# Reshaping a minibinder for a hemerythrin domain

The binder covers a patch of helices and one loop on a hemerythrin domain-containing protein from Pseudomonadota. The surface is rich in methionine, with polar and charged side chains mixed in.

The target sequence is: MSQISQYMTQDHRACDERFASAEEAVSTQDWESAAVQFEGFQQAMERHLGMEEETLFPEFEQATGNTMGPTQMMRMEHEQMRDLIRQLAAALHAQDVDTYLGVSETLLIMMQQHNVKEEQILYPMTDQALGGTDVLDRMQQR

The 85-residue binder starts as: MSEEIEKSLELLRRLLLEALAFAKQDPNYEEYFEELLEFAEYAIEQLIKEEPENFEEIKEEYEAIVEEAEEVFEEDLEDEDEELN

A model of the two together, with the target as the first chain:
């Protein structure tokens, strides 16, 4: 696993951990902690998606000439995840445990399926296409 | 062929079929289909580099994946133009 794959995969695990912390706080109805943990999850996700959308995907597209392939599919899935995150935020604000946990289950499945496609297919391709460039350094500066 | 390559091929198949399902309501559906096939070709070239000794087997699985995607694409067009001759 090269440096781009390793970094981005570890960032997936960090997002997973923050997601689980927010869900735990909601499940125990610790609303002060839930607000803090959800904000942390939301910020981690937006940083992760931003690295991909603003740097990784455009650089991959430029290096390979593929402009409507895998990165377009990933951007579409990002918008679906953002919609679910907005639904989580609304449920959190309403202190609606059942809705939060239901939407959280849907988001978990989507994240797992999305992340495995990146980790097993896209990130190795970015290692090959972008290895030796400054792309990783630029993503880490976000 | 290794388990990792087999897993990657299954994930590629799933990605292509999911992308077709999402794209079929888009007026650019035919353009997206062509781009998805180009992605699949790039992905297969990378998998072959990982296990060049299994080139024939990997290529055979790729061709099966593309054929399945083409069948789905053609069925989607036929459903809109329901024609019986």
């Amino acid at each position: 696993m090269s440096q781009i794959s390793q970094y981005m995969t570890q960032d997936h695990r960090a997002c997973d951990e923050r997601f689980a912390s927010a869900e735990e706080a909601v499940s125990t109805q610790d609303w002060e902690s839930a607000a803090v943990q959800f904000e942390g999850f939301q910020q981690a996700m937006e940083r992760h998606l931003g690295m991909e959308e603003e740097t990784l995907f455009p650089e991959f597209e430029q290096a390979t000439g593929n402009t409507m392939g895998p990165t377009q599919m990933m951007r579409m899935e990002h918008e679906q995840m953002r919609d679910l995150i907005r639904q989580l935020a609304a449920a959190l604000h309403a202190q609606d445990v059942d809705t939060y946990l239901g939407v959280s289950e849907t988001l978990l499945i989507m994240m797992q399926q999305h992340n495995v496609k990146e980790e097993q297919i896209l990130y190795p391709m970015t290692d090959q296409a972008l290895g030796g460039t400054d792309v990783l350094d630029r993503m880490q500066q976000r | 062929m290794s388990e990792e390559i087999e897993k990657s091929l299954e994930l590629l198949r799933r990605l292509l079929l999911e992308a077709l399902a999402f794209a079929k309501q888009d007026p650019n559906y035919e353009e997206y289909f062509e781009e998805l096939l180009e992605f699949a070709e790039y992905a297969i070239e990378q998998l072959i580099k990982e296990e060049p000794e299994n080139f024939e087997e990997i290529k055979e699985e790729y061709e099966a994946i593309v054929e399945e995607a083409e069948e789905v694409f053609e069925e989607d067009l036929e459903d809109e133009d329901e024609e019986l001759n």

Its first helix lies against target residues including Met73, Val116 and Lys117, while its second runs from the target's Met68 to Met125. All structures and outcomes here are computed, with each verdict resting on a predicted interface and none on a laboratory measurement. Each round alters the current lead, the best design so far, and is compared with it.

## Round 1: aspartate in place of Gln25

What happens when aspartate replaces binder Gln25, a loop residue with no steady target contact?

The result is a large predicted gain, and this design becomes the current lead. Asp25 makes no steady contact either, but binder Leu15 now meets the target's Ile121, Gln46 meets its Gln128, and Tyr42 hydrogen-bonds to the backbone of its Ala129. The effect seems indirect, perhaps through a loop shape that seats the helices better.

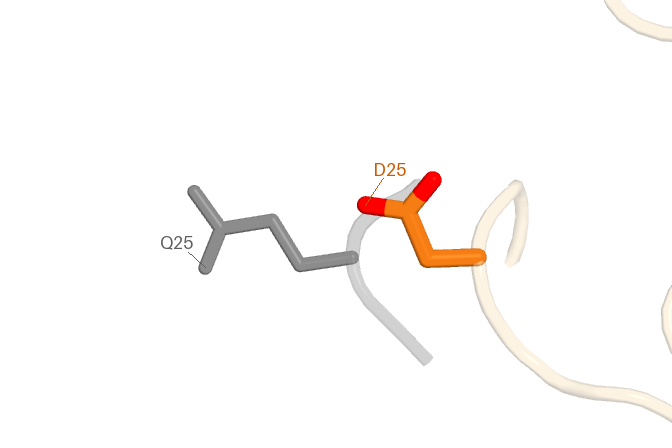
Aspartate in place of Gln25, with no target residue near enough to draw; close-ups show old side chains gray, new ones orange and target residues blue. Here and below, any dashes link polar atoms that lie close in one sampled model; the text counts only contacts that most of the models share.

## Round 2: leucine in place of Phe22

Binder Phe22, in the first helix, rests against the target's Gln72, Met73 and Met76. How does leucine compare?

It is predicted to bind worse and is dropped. Leu22 keeps the methionines but loses Gln72, and a new contact between binder Leu15 and target Met73 does not compensate. The broad ring probably covers this patch more fully.

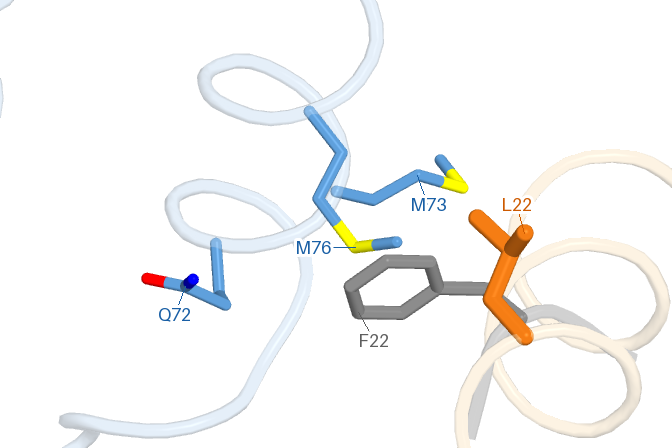
Leucine in place of Phe22, beside target Gln72, Met73 and Met76.

## Round 3: tryptophan in place of Ala43

What does tryptophan do in the second helix, where binder Ala43 touches the target's Met125?

Predicted affinity is much lower, so alanine stays. The model cannot place this binder reliably. A spot where a methyl group already reaches the target likely lacks room for a double ring.

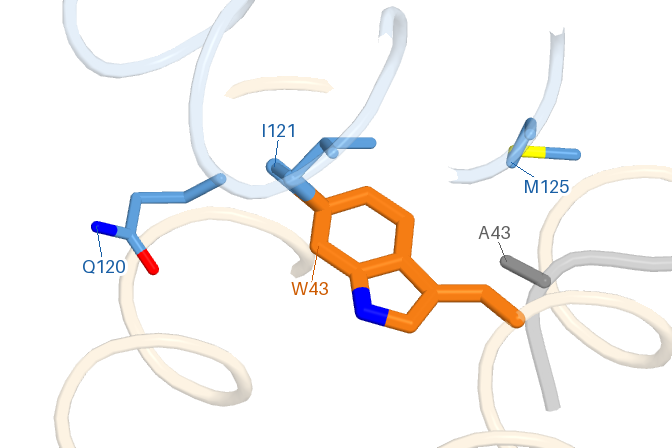
Tryptophan in place of Ala43, near target Gln120, Ile121 and Met125.

## Round 4: threonine in place of Ala19

Binder Ala19, in the first helix, contacts the target's Met73. How does threonine fare?

It comes out far ahead in the prediction and joins Asp25 in the current lead. Thr19 reaches the target's Gly69 and Pro70 as well as Met73. Binder Phe39 gains target Asn66, while binder Glu18 loses Met73. The small branched side chain plausibly fills space beside the glycine, which has no side chain of its own.

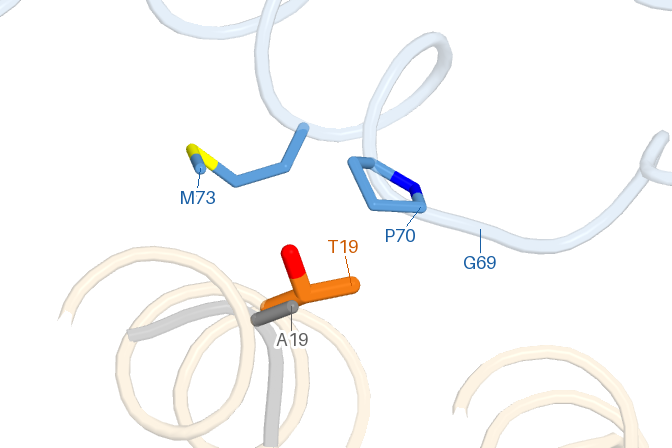
Threonine in place of Ala19, with target Gly69, Pro70 and Met73.

## Round 5: glutamine in place of Asn28

What follows when binder Asn28, a loop residue touching the target's Met68, becomes glutamine?

The design is far inferior by the score and is set aside. No dependable bound arrangement emerges, so contacts cannot explain the loss. Asparagine often stabilizes turns by bonding to nearby backbone, which the longer glutamine may do less well.

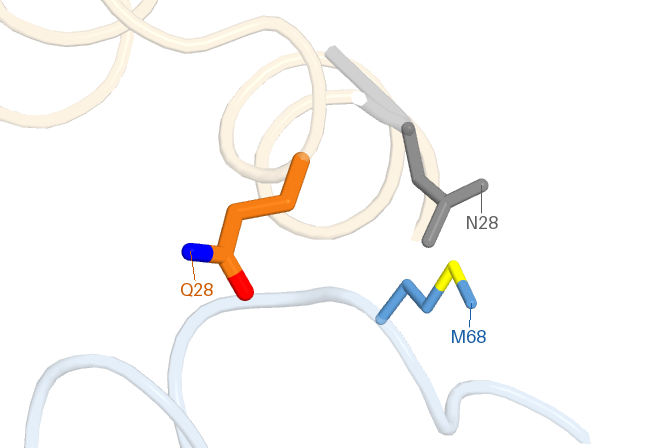
Glutamine in place of Asn28 near target Met68, with the variant laid onto the earlier design's pose.

## Round 6: alanine in place of Glu31

Binder Glu31, in the second helix, also leans on the target's Met68. What does trimming it to alanine do?

The prediction is about level, and the lead keeps glutamate. Ala31 still touches Met68, suggesting that the acidic tip contributes little.

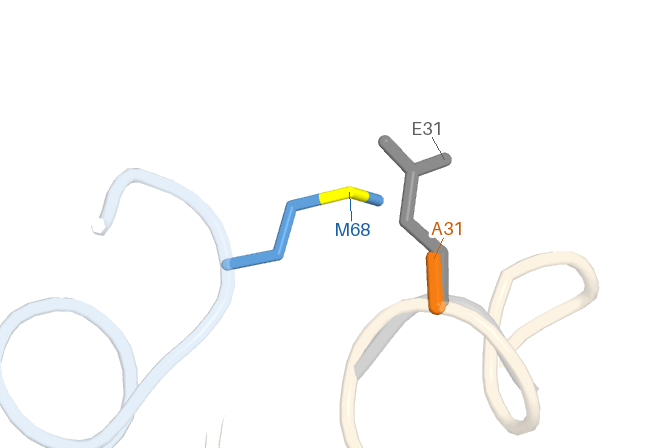
Alanine in place of Glu31, beside target Met68.

## Round 7: alanine in place of Glu35

One turn along, binder Glu35 lies against the target's Asn66 and Met68 and hydrogen-bonds to the backbone of Thr67 and Met68. Its own backbone bonds to Asn66. How does alanine do here?

It brings a large predicted loss and is not kept. Ala35 retains the Asn66 bond and the Met68 contact, but the bonds to the target's backbone vanish. Binder Thr19 and Tyr32 also lose target Gly69, and binder Leu15 loses target Lys117. The carboxylate probably anchors the target's loop by accepting hydrogen bonds from its backbone amides.

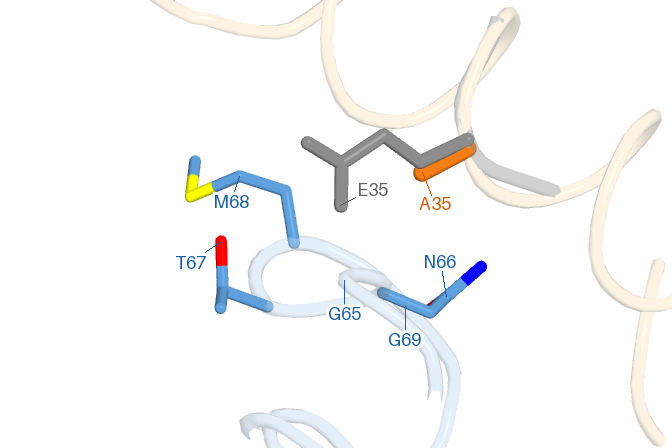
Alanine in place of Glu35, facing the target loop from Gly65 to Gly69.

## Round 8: alanine in place of Glu35, phenylalanine in place of Tyr42

Binder Tyr42, in the second helix, touches the target's Met125 and bonds to its Ala129 backbone. What if it becomes phenylalanine while the loop-binding Glu35 becomes alanine?

The pair falls far behind in the prediction and is discarded. Phe42 keeps Met125 without the hydrogen bond, and Ala35 again loses the bonds to the loop's backbone. Ala35 alone already causes a large loss, so this says little about Phe42.

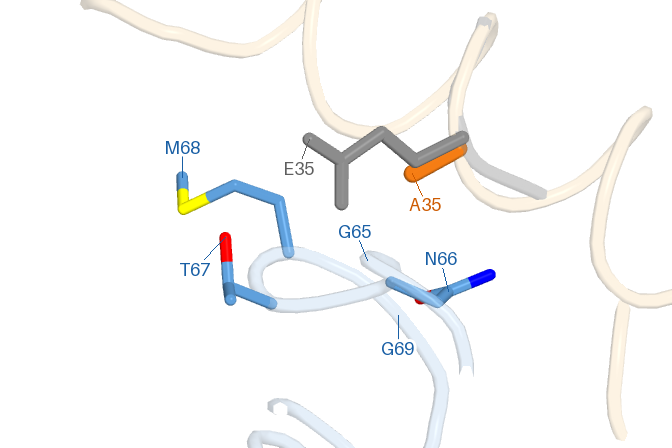
Alanine in place of Glu35, shown with target Gly65 through Gly69.

## Round 9: methionine in place of Phe39, threonine in place of Gln46

In the second helix, binder Phe39 sits among the target's Phe60, Asn66, Pro70, Ile121, Leu122 and Met125, and Gln46 touches its Gln128. How do methionine and threonine, respectively, perform?

Together they are predicted to bind much worse, and neither is kept. Met39 retains only Phe60, Pro70 and Met125, Thr46 just grazes Gln128, and the first helix loses contacts too. Poorer filling of the hydrophobic pocket is a plausible cause, though the changes are not tested apart.

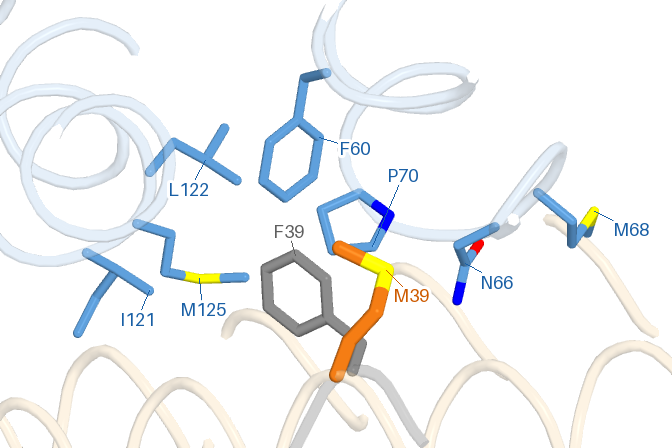
Methionine in place of Phe39, among target residues including Phe60, Pro70, Ile121 and Met125.

## Round 10: serine in place of Leu36, phenylalanine in place of Tyr42

Binder Leu36, in the second helix, rests on the target's Pro70, while Tyr42 contacts its Met125 and Ala129. What comes of serine at 36 with phenylalanine at 42?

Predicted affinity is higher, and both changes enter the current lead. Ser36 lightly brushes the target's Asn66, Met68, Gly69 and Pro70. Phe42 keeps Met125 but gives up the Ala129 hydrogen bond, and binder Thr19 loses target Met73. The contacts do not explain the gain. Serine may ease crowding by the loop, but neither change can be credited alone.

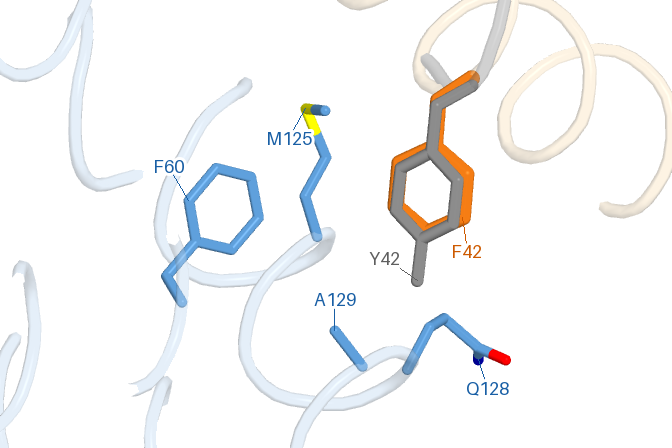
Phenylalanine in place of Tyr42, with target Phe60, Met125, Gln128 and Ala129.

## Round 11: leucine in place of Tyr32, asparagine in place of Gln46

Binder Tyr32, in the second helix, spans the target's Met68, Gly69 and Gln72, and Gln46 meets its Gln128. What is the effect of leucine at 32 and asparagine at 46?

The score rates this design far inferior, so the lead stands. Asn46 still touches Gln128, whereas Leu32 holds only Met68. That points toward position 32, although a paired change cannot settle it.

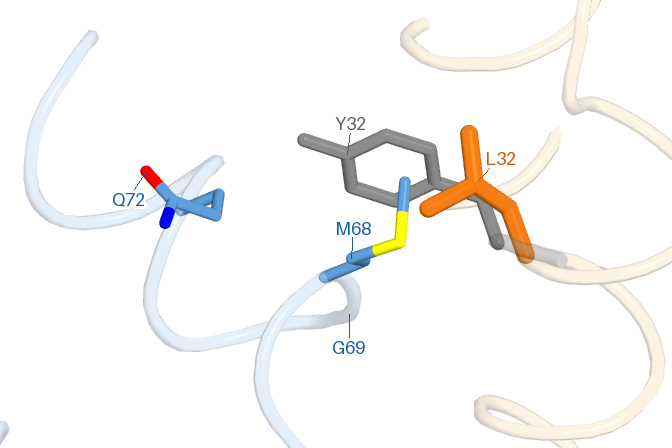
Leucine in place of Tyr32, near target Met68, Gly69 and Gln72.

## Round 12: leucine in place of Tyr32, alanine in place of Glu35

Binder Tyr32 covers the target's Met68 and Gly69, and Glu35 bonds to the backbone of the same loop. What if they become leucine and alanine together?

A large predicted loss follows, and both are dropped. The binder's placement becomes uncertain, possibly because two neighboring holds on the loop weaken at once.

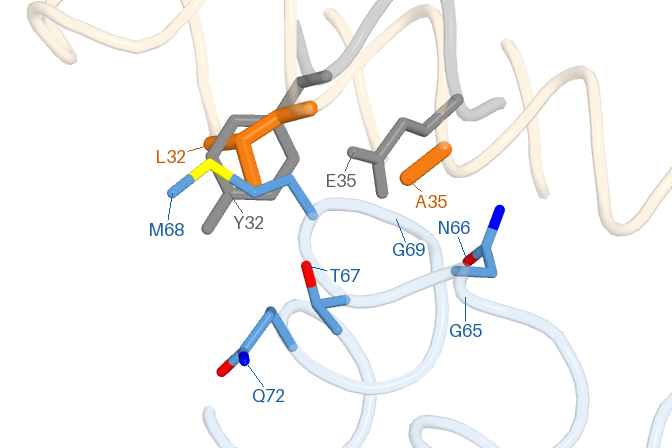
Leucine in place of Tyr32 and alanine in place of Glu35, laid onto the earlier design's pose beside target Gly65 through Gly69 and Gln72.

## Round 13: lysine in place of Phe55

Binder Phe55, in the third helix, has no lasting contact with the target. How does lysine compare?

The score hardly moves, and phenylalanine remains. Lys55 also stays clear of the target, which likely explains why so different a side chain is tolerated.

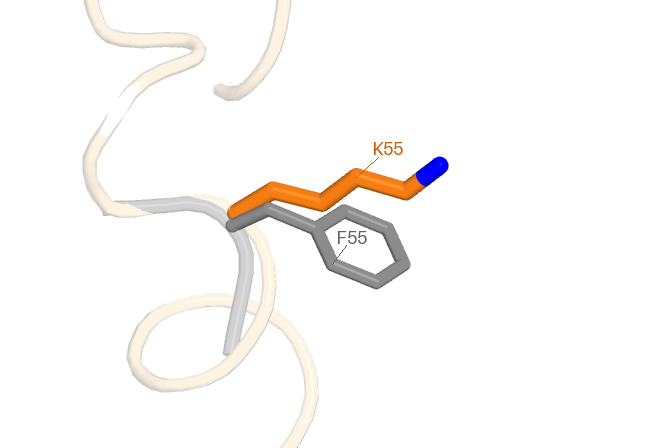
Lysine in place of Phe55, with no target residue close enough to draw.

## Round 14: tryptophan in place of Glu18, methionine in place of Thr19

In the first helix, binder Glu18 touches the target's Met73 and forms a salt bridge with its Lys117, while sitting near the like-charged Glu77. Binder Thr19 meets target Gly69 and Pro70. What do tryptophan and methionine, respectively, bring?

The design comes out far behind in the prediction and is not carried forward. The model finds no trustworthy way to seat it. Losing the salt bridge, crowding the interface, or both could be responsible.

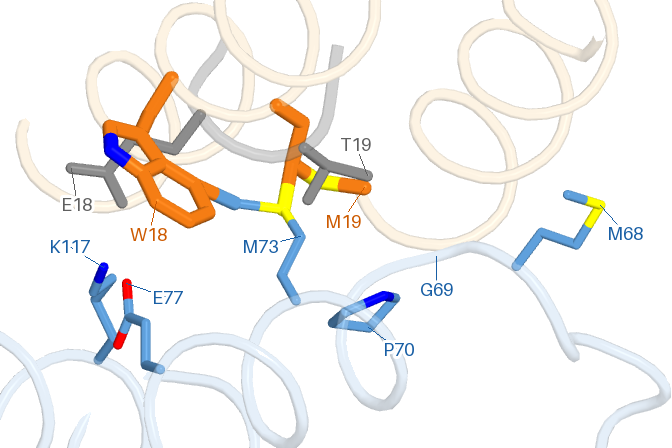
Tryptophan in place of Glu18 and methionine in place of Thr19, near target Gly69, Pro70, Met73, Glu77 and Lys117.

## Round 15: leucine in place of Tyr32

What does leucine alone do where binder Tyr32 contacts the target's Met68, Gly69 and Gln72?

It is predicted to bind far worse, so tyrosine stays. Leu32 again reaches only Met68, and binder Phe39 loses target Asn66. This change is enough to account for the loss in round 11, probably because leucine cannot cover the surface that a flat ring does.

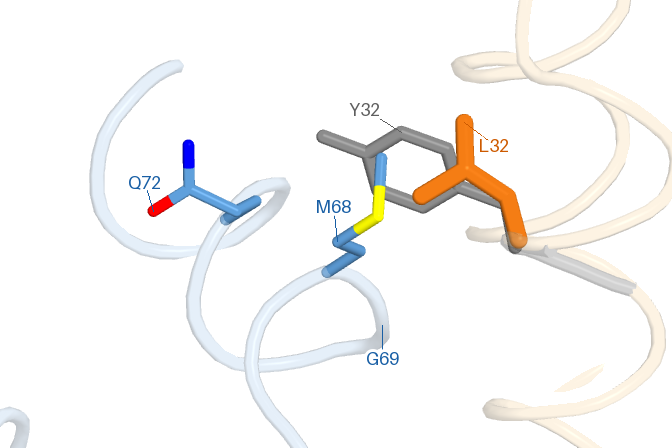
Leucine in place of Tyr32, with target Met68, Gly69 and Gln72.

## Round 16: phenylalanine in place of Tyr32

How does phenylalanine, which lacks the hydroxyl, compare with binder Tyr32 against the same target residues?

Predicted affinity is essentially unchanged, and the lead keeps tyrosine. Phe32 preserves the contacts with Met68, Gly69 and Gln72, and binder Thr19 regains target Met73. Taken with the leucine result, this suggests that the ring matters and the hydroxyl is optional.

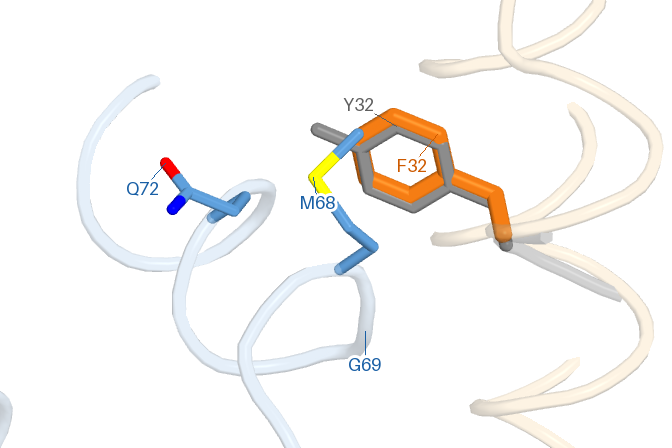
Phenylalanine in place of Tyr32, against target Met68, Gly69 and Gln72.

## Round 17: methionine in place of Leu12

Binder Leu12, in the first helix, presses against the target's Ile121. What does methionine do there?

It is inferior by the score and is left out. Met12 makes only faint contact with Ile121, so branched leucine seems to fit more snugly than a slender, flexible chain.

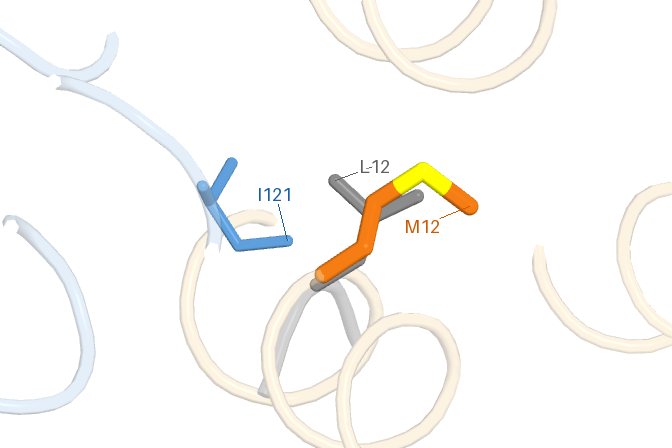
Methionine in place of Leu12, beside target Ile121.

## Round 18: asparagine in place of Gln46

What happens when binder Gln46, which touches the target's Gln128, is shortened to asparagine on its own?

The two designs are about even in the prediction, and glutamine stays. Asn46 keeps the contact and adds hydrogen bonds to the target's Gln128 and Pro124 backbone. These may bring little because they compete with water at the interface's edge.

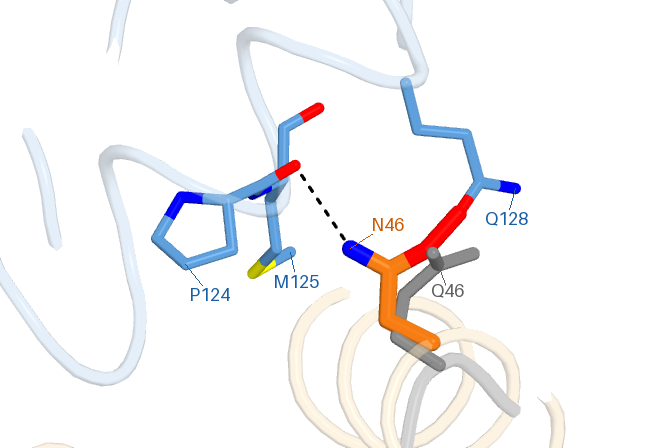
Asparagine in place of Gln46, with target Pro124, Met125 and Gln128.

## Round 19: histidine in place of Gln46

How does histidine fare in place of binder Gln46, next to the target's Gln128?

There is no clear predicted gain or loss, and the lead is unchanged. His46 lies against the target's Pro124 and Gln128. The position appears to accept polar side chains of several shapes.

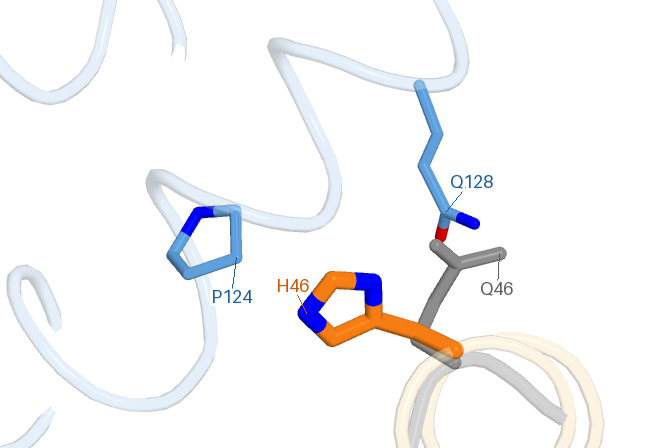
Histidine in place of Gln46, beside target Pro124 and Gln128.

## What this target wants from a binder

The best design comes from round 10 and carries Thr19, Asp25, Ser36 and Phe42. It is predicted to bind far better than the starting design, with a confidently modelled interface.

Its sequence is: MSEEIEKSLELLRRLLLETLAFAKDDPNYEEYFEESLEFAEFAIEQLIKEEPENFEEIKEEYEAIVEEAEEVFEEDLEDEDEELN

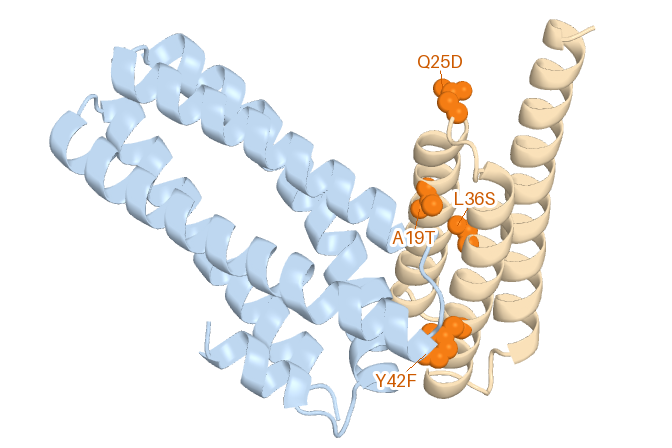
The final complex, with the target pale blue, the binder pale orange and side chains that differ from the start as orange spheres.

Around the target's loop, the predictions favor binder Glu35 bonding to the backbone of Thr67 and Met68, an aromatic ring at 32 spanning Met68, Gly69 and Gln72, and threonine over alanine at 19 beside Gly69 and Pro70. In the binder's own loop they favor Asp25 and Asn28, perhaps for shape.

On the target's helices, they favor binder Phe22 over Met73 and Met76, Leu12 against Ile121, and a small residue at 43 facing Met125. Binder Phe39 in the hydrophobic pocket and Glu18 paired with target Lys117 look worth keeping, though each is changed only alongside another residue. Likewise, Ser36 and Phe42 are supported only as a pair.

Binder positions 31, 46 and 55 tolerate the single changes tried. The predictions argue against replacing the rings at 22 and 32 with leucine, removing the carboxylate at 35, lengthening Asn28, putting methionine at 12, and adding bulk at 43 or at 18 and 19 together.